# Editing an antibody Fv against an Opitutae RES domain protein

The target is a RES domain-containing protein from Opitutae, possibly just one domain of it. The site in question combines a helical stretch with neighboring loops.

Target sequence: MNFRLDYNRSAFAIFEVTFFGGLTPTWREESGFPAIYATEQEAQIEIAEMLILQLGQFIAGEREFDDAQSISDFILPVKVWSDGSIETERGRRFGAEPW

Starting Fv: VH: DVQLQESGPSLVKPSQTLSLTCSVTGDSITRGQWSWIRKFPGNRLEYMGYVMYDGRIYYNPSLKSRISITRDTSKNQYYLDLNSVTTEDTATYYCANLAKGYWGQGTLVTVSA VL: DIVLTQSPATLSVTPGNSVSLSCRASQSVYYSLHWYQQKSHESPRLLIKYTKERASGIPSRFRGRGRGTRFRLSINSVETEDFGMYFCQQAFLLPYTFGGGTKLEIK

Backbone model:
């Protein structure tokens, strides 16, 4: 079955800034497509769980304090196309990355 | 520049205690978590345990009461004792700080009659 | 104990090409998965910590990704210095455990 690229829906995704100032999705599914969240709160919970894990790692002596106390990743609203790719409000599109 | 160096005998007889020292230079063992890991013939790695910056200890249950990890902060050293060894304890032993990515060079200990 | 299964066991590649190494956990380790490189007669070298964070001094051609039970290490444009053994390690539950390794060799 072929998906049509003229179909989309709203969602959220978590991004990080690359070394050269670009964007990349932080997390990808087994398919290679970016992980998406139906609501902003679901994405916020993911970031909160990451921070809790990092702070726990510091307490356990597994991670340095400065490294553990912050997350630079951030949430953007996205359109999700029928092929599973996502698009930011500025038009940047992210599809599957090969494994 | 941080360096970890294992030292101790390379040959230990069955039923004896395997004793190793990790000497740390360039960082203090009063910071972070300091581990022992061993690599068996056939490339299988086993995490043995740690001593924490504040002296807390963890031992892999697979080693039960045979393992003891201690330290001497004045010498910046920590130690592994493994009691009642058998030939199955033959391995390359590493000291490591996994969080920082520091590993010693490794020392092969052979358990043989 | 959490079992980590690495595949393939051996991966042959021509320098300049890209590869992806797999690590699968027997249960979720969330993001607490590290990657090491070990060359012959050397100690392990930390490459990637916590799924995607490159260790100090690691080139950007090394990228990690995954979550939960499935993880990948990508090496874009493999260089001759990259050949050797690669291990994954979970740091979610004690005892920490290691995968069986993937050997990266020249084609």
């Amino acid at each position: 079955m072929n998906f049509r690229l003229d179909y989309n829906r709203s969602a959220f995704a978590i991004f990080e800034v690359t070394f050269f100032g670009g964007l990349t999705p932080t997390w990808r599914e087994e398919s290679g497509f970016p992980a998406i969240y139906a609501t902003e709160q679901e994405a916020q919970i993911e970031i909160a769980e990451m921070l809790i894990l990092q702070l726990g790692q510091f307490i356990a002596g597994e991670r340095e304090f400065d490294d553990a106390q912050s997350i630079s990743d951030f949430i953007l609203p996205v359109k999700v196309w029928s092929d599973g790719s996502i698009e930011t409000e500025r038009g940047r599109r992210f599809g599957a990355e090969p494994w | 520049d941080v360096q970890l160096q294992e030292s101790g005998p390379s040959l230990v007889k069955p039923s004896q205690t395997l004793s190793l020292t990790c000497s740390v230079t360039g960082d203090s063992i009063t910071r972070g978590q300091w581990s022992w890991i061993r690599k068996f013939p056939g490339n299988r790695l086993e995490y043995m345990g740690y001593v924490m910056y504040d002296g807390r200890i963890y031992y892999n249950p697979s080693l039960k009461s045979r393992i003891s990890i201690t330290r001497d902060t004045s010498k910046n050293q920590y130690y592994l004792d493994l009691n009642s060894v058998t030939t199955e304890d033959t391995a390359t032993y590493y000291c490591a700080n996994l969080a920082k990515g520091y590993w010693g060079q490794g020392t092969l200990v052979t358990v043989s009659a | 104990d959490i079992v980590l299964t690495q595949s393939p066991a051996t991966l042959s590649v021509t320098p300049g090409n890209s590869v992806s190494l797999s690590c699968r956990a027997s249960q979720s380790v969330y993001y607490s998965l590290h990657w090491y490189q070990q060359k012959s007669h050397e100690s392990p070298r930390l490459l990637i910590k916590y799924t995607k964070e490159r260790a100090s001094g690691i080139p950007s051609r090394f990228r990690g990704r995954g979550r939960g039970t499935r993880f990948r290490l990508s090496i874009n444009s493999v260089e001759t210095e990259d050949f050797g053994m690669y291990f994954c390690q979970q740091a979610f539950l004690l005892p920490y455990t290691f995968g069986g390794g993937t050997k990266l060799e020249i084609k």

HC and LC mark the binder's heavy and light chains, each numbered sequentially. All structures and binding effects here are computed, and none is measured. The starting Fv, which has no reliable pose, is the first incumbent, meaning the best design so far.

## Step 1: LC S32T, Y50S and Y96W

The model says LC S32T, Y50S and Y96W together weaken the interface. They add a methyl in CDR-L1, remove a ring in CDR-L2 and enlarge one in CDR-L3. Neither design docks convincingly, so contacts cannot explain the drop.

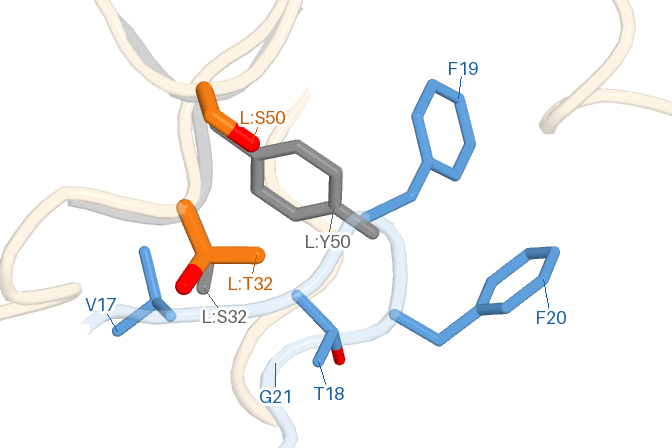
LC Y50S and S32T near target V17 to G21, with the old binder laid onto the new pose, old side chains gray, new ones orange and target residues blue. These views use one predicted model apiece and draw its polar contacts as dashes; the text goes by what most predictions agree on, which may be fewer bonds.

## Step 2: HC M52V with LC K52N and Y96H

The binder bearing HC M52V, LC K52N and LC Y96H outperforms the incumbent in the predictions, and all three are kept. A credible pose emerges. LC N52 in CDR-L2 hydrogen-bonds to the target T26 backbone, LC H96 hydrogen-bonds to target E62, and HC V52 in CDR-H2 grazes target A60. No edit can be credited alone.

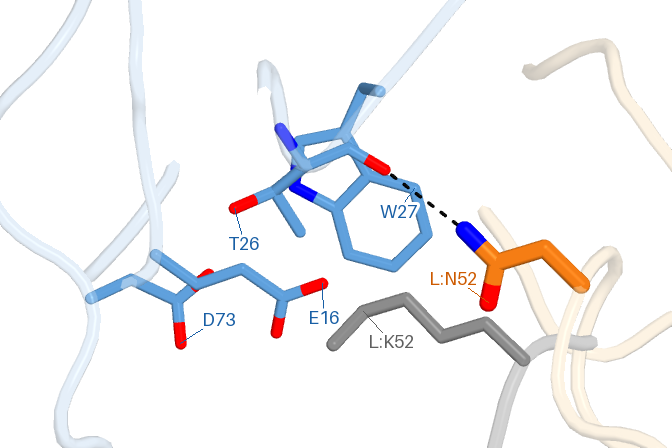
LC K52N with target E16, T26, W27 and D73.

## Step 3: LC Y30H and T51S

Grafting LC Y30H and T51S onto the incumbent loosens its predicted grip. LC Y30 in CDR-L1 rests against target E49, and LC T51 in CDR-L2 brushes target W27. Both replacements offer less nonpolar surface, which may be why the pose becomes uncertain.

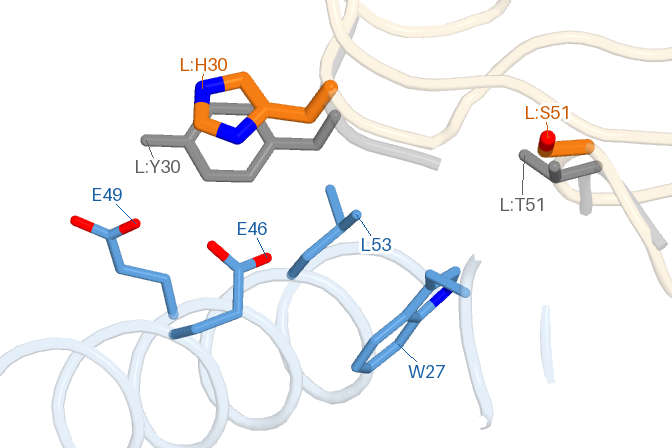
LC Y30H and T51S with target W27, E46, E49 and L53.

## Step 4: HC K100R

With HC K100R, the modelled binder appears to bind far less tightly. This CDR-H3 lysine forms a salt bridge with target E64, while the arginine variant has no dependable pose. Since the charge is preserved, the broader guanidinium group may fit poorly.

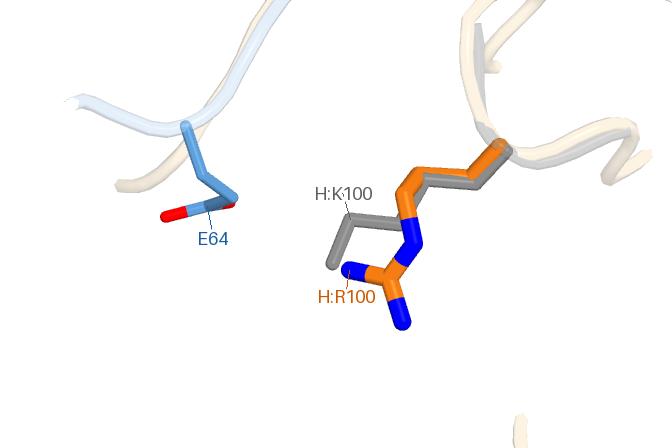
HC K100R beside target E64, with the variant laid onto the earlier pose.

## Step 5: LC V29I and R54L

The model says LC V29I and R54L strengthen the interface, and both carry forward. Neither position, in CDR-L1 and CDR-L2 respectively, steadily touches the target before or after, and LC S32 loses its hydrogen bond to target Q57. Contacts don't explain this gain, though an effect on loop shape is conceivable.

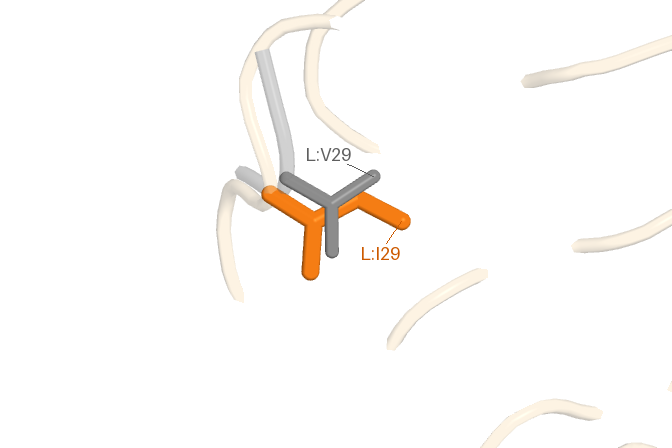
LC V29I, with no target residue close enough to draw.

## Step 6: LC Y30F, Y31R and S32N

The binder bearing LC Y30F, Y31R and S32N is predicted to fall far below the incumbent, with no trustworthy pose. In the incumbent's CDR-L1, Y30 and S32 touch the target helix only lightly, whereas Y31 packs against target W27 and E46 and hydrogen-bonds to E46. That makes LC Y31R the main suspect, though this step cannot isolate it.

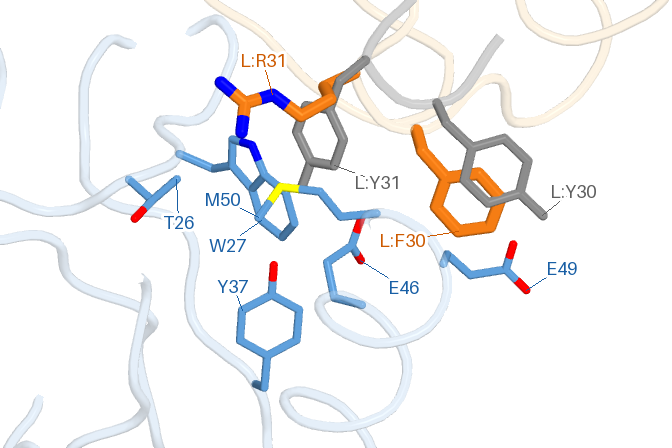
LC Y31R and Y30F with target W27, E46, E49 and M50.

## Step 7: LC Y31K

Grafting on LC Y31K greatly loosens the predicted grip, and no clear pose remains. Lysine could in principle pair with target E46, but a flexible chain is probably a poor substitute for a flat ring against target W27.

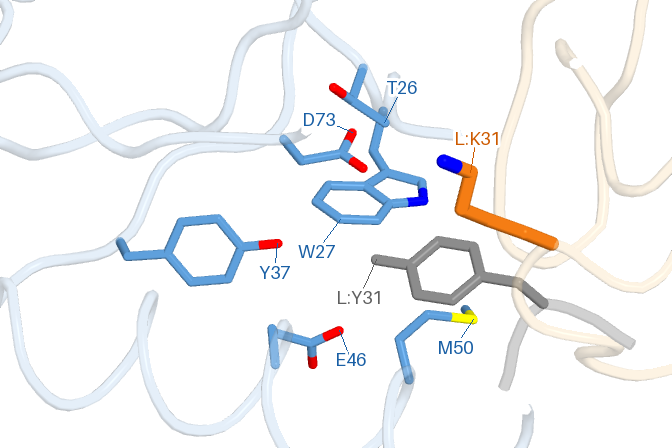
LC Y31K with target W27, Y37, E46 and M50.

## Step 8: LC Y30W

With LC Y30W, the binder is predicted to bind less tightly. Where tyrosine skims target E49, tryptophan packs against both E49 and L53.

Elsewhere, LC E53 and R67 gain salt bridges to target R63 and E46, and LC R72 replaces LC R63 against target W99. LC R65 loses its hold on target E30 and G32. The larger ring may shift the binder, buying local packing at a cost to the framework's fit.

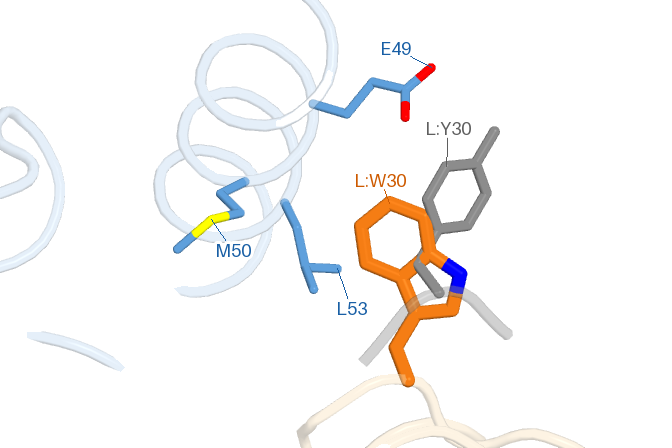
LC Y30W with target E49, M50 and L53.

## Step 9: LC Y31S

The model says LC Y31S sharply weakens the interface, leaving the pose unresolved. Serine keeps a hydroxyl, but is probably too short to reach target E46 or cover target W27 as tyrosine does.

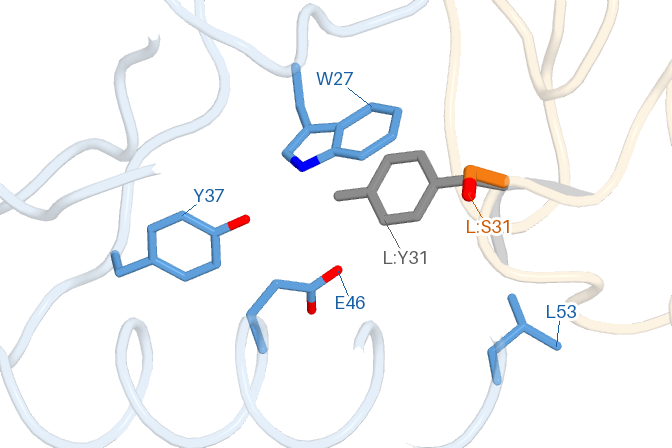
LC Y31S near target W27, Y37, E46 and L53, with the variant laid onto the earlier pose.

## Step 10: LC Y31R

The binder bearing only LC Y31R badly underperforms the incumbent in the model and has no settled pose. This edit alone could therefore account for step 6. As with lysine, a positive charge near target E46 apparently cannot replace tyrosine's packing and hydrogen bond.

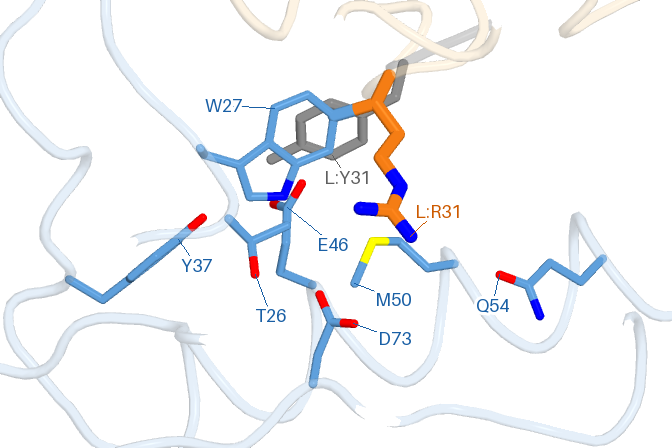
LC Y31R with target W27, Y37, E46 and M50.

## Step 11: LC Y30W and Y50R

Adding LC Y30W and Y50R loosens the predicted grip severely, and the docking becomes unreliable. LC Y50 in CDR-L2 lies against target Q57 and R63, so arginine would put like charges together. Y30W alone costs less, suggesting that Y50R adds damage, at least in this pairing.

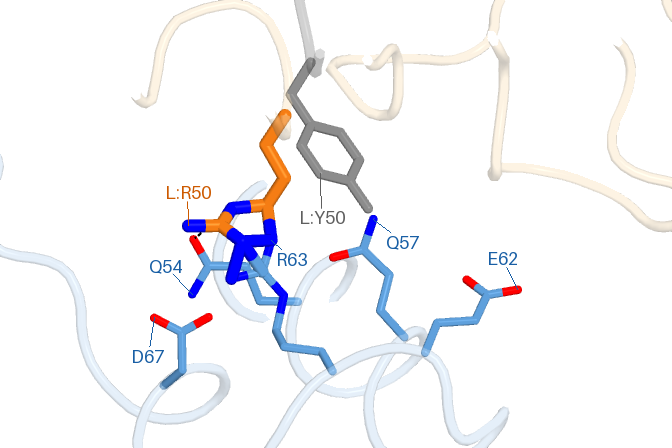
LC Y50R with target Q57, E62, R63 and D67.

## Step 12: LC L94N

With LC L94N, the binder appears to bind more tightly in the model, and the edit joins the incumbent. Neither side chain at this CDR-L3 position makes lasting target contact, and LC H96 loses its hydrogen bond to target E62. The contacts leave the improvement unexplained.

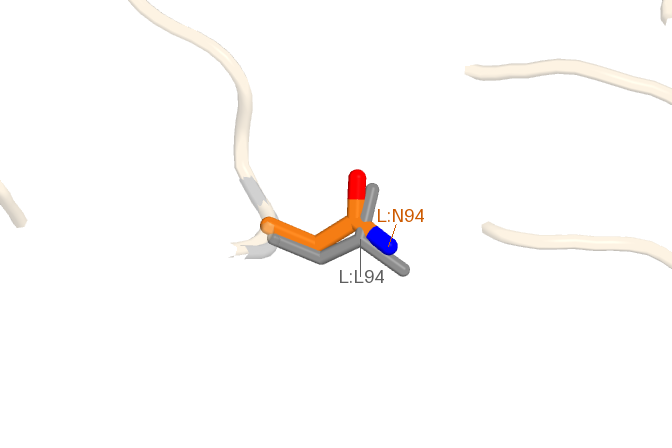
LC L94N, with no target residue within drawing range.

## Step 13: LC Y31F

The model says LC Y31F weakens the interface considerably. The ring still meets target W27 and now lies against M50 and L53, but its packing and hydrogen bond with target E46 disappear. LC Y30 also comes off target E49. Together with the serine, lysine and arginine results, this suggests the position needs both ring and hydroxyl.

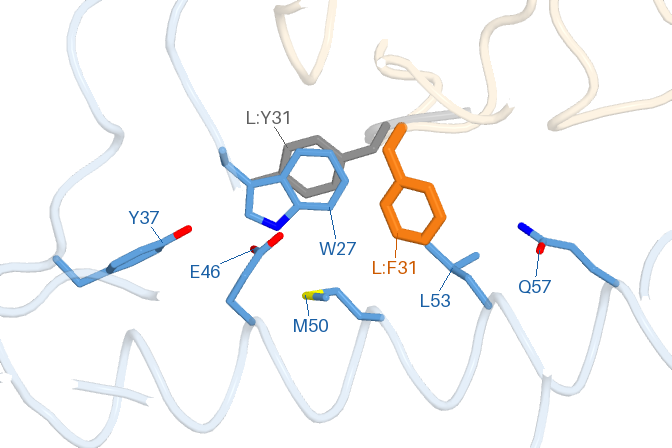
LC Y31F with target W27, E46, M50 and L53.

## Step 14: HC R31Y and Y53R

The binder bearing HC R31Y and Y53R is predicted to trail the incumbent by a wide margin, with no convincing pose. HC R31 in CDR-H1 has no stable contact to lose. HC Y53 in CDR-H2 packs against target G61 and hydrogen-bonds to the target I59 backbone, making its replacement the likelier cause, although the edits are not separated.

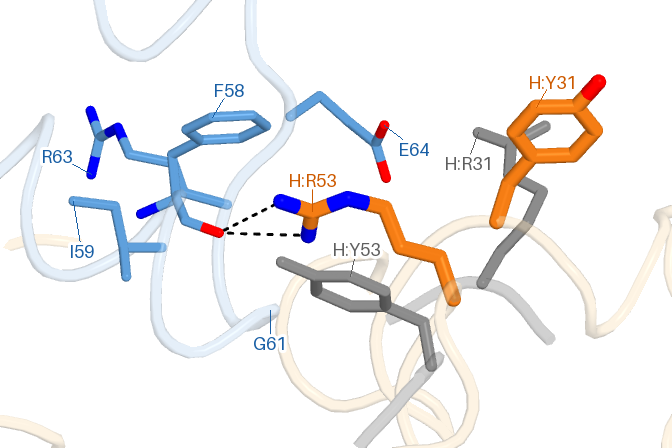
HC Y53R and R31Y with target F58, I59, G61 and R63.

## Step 15: LC Y30F, Y31R and N52K

Grafting on LC Y30F, Y31R and N52K greatly loosens the predicted grip and leaves the pose in doubt. The incumbent uses LC Y30 against target E49 and L53, LC Y31 against W27 and E46, and LC N52 to bond with the T26 backbone. Y31R is very damaging alone, so we learn little about its companions.

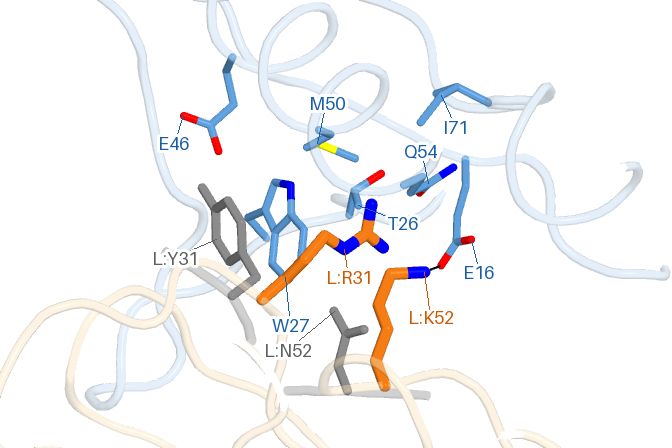
LC Y31R and N52K with target T26, W27, E46 and M50.

## Step 16: HC Y53F

With HC Y53F, the binder is expected to bind more tightly, and the edit stays. The ring remains against target G61 but gives up the hydrogen bond to the target I59 backbone. LC R65 gains a salt bridge to target E97, while LC Y30 leaves target E49. Here the ring seems to matter more than the hydroxyl, perhaps because glycine lets a flat surface approach closely.

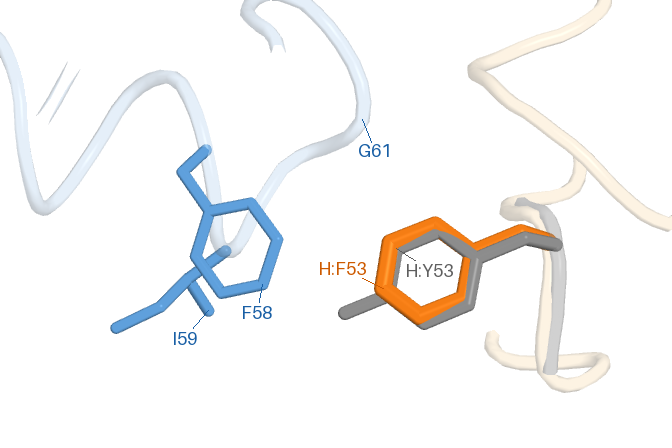
HC Y53F with target F58, I59 and G61.

## What this target wants

The best design carries HC M52V and Y53F plus LC V29I, K52N, R54L, L94N and Y96H. It has a confident modelled interface and is predicted to bind far better than the start.

Final Fv: VH: DVQLQESGPSLVKPSQTLSLTCSVTGDSITRGQWSWIRKFPGNRLEYMGYVVFDGRIYYNPSLKSRISITRDTSKNQYYLDLNSVTTEDTATYYCANLAKGYWGQGTLVTVSA VL: DIVLTQSPATLSVTPGNSVSLSCRASQSIYYSLHWYQQKSHESPRLLIKYTNELASGIPSRFRGRGRGTRFRLSINSVETEDFGMYFCQQAFLNPHTFGGGTKLEIK

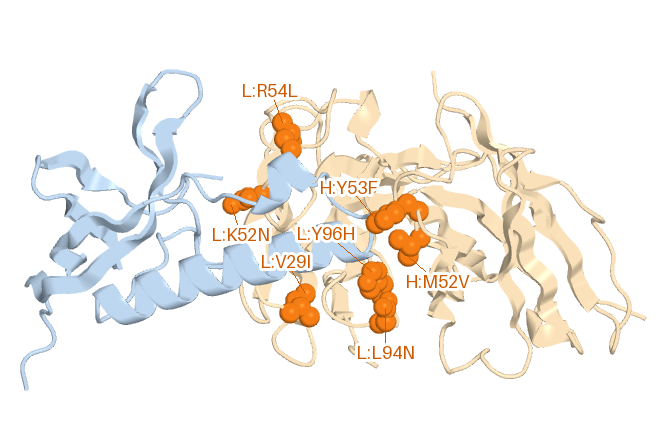
The final complex, with the target pale blue, the binder pale orange and side chains that differ from the start as orange spheres.

The predictions favor aromatics at the target's helix and adjoining loops: LC Y30 against L53, LC Y31 against W27 and M50, LC Y50 against Q57 and R63, and HC F53 against G61. LC 31 prefers tyrosine to every alternative tried, although its hydrogen bond to target E46 is absent from the final model.

Polar side chains engage exposed backbone, with LC N52 bonding to target T26, HC Q33 to A60 and HC R56 to I59. Charges pair up too, HC K100 with target E64 and LC E53 with target R63.

The light-chain framework also carries much of the modelled interface. LC R63 and R65 meet target E97 and W99, LC R67 pairs with E29, and LC R70 and R72 pair with E30. These arginines suit the acidic loops, though none is tested by an edit.

The predictions argue against replacing LC Y31, enlarging LC Y30 to tryptophan, or swapping HC K100 for arginine. They also disfavor arginine at LC 50 or HC 53, on weaker evidence from combined edits. Even beside these acidic residues, positive charge seems a poor trade for a well-placed ring.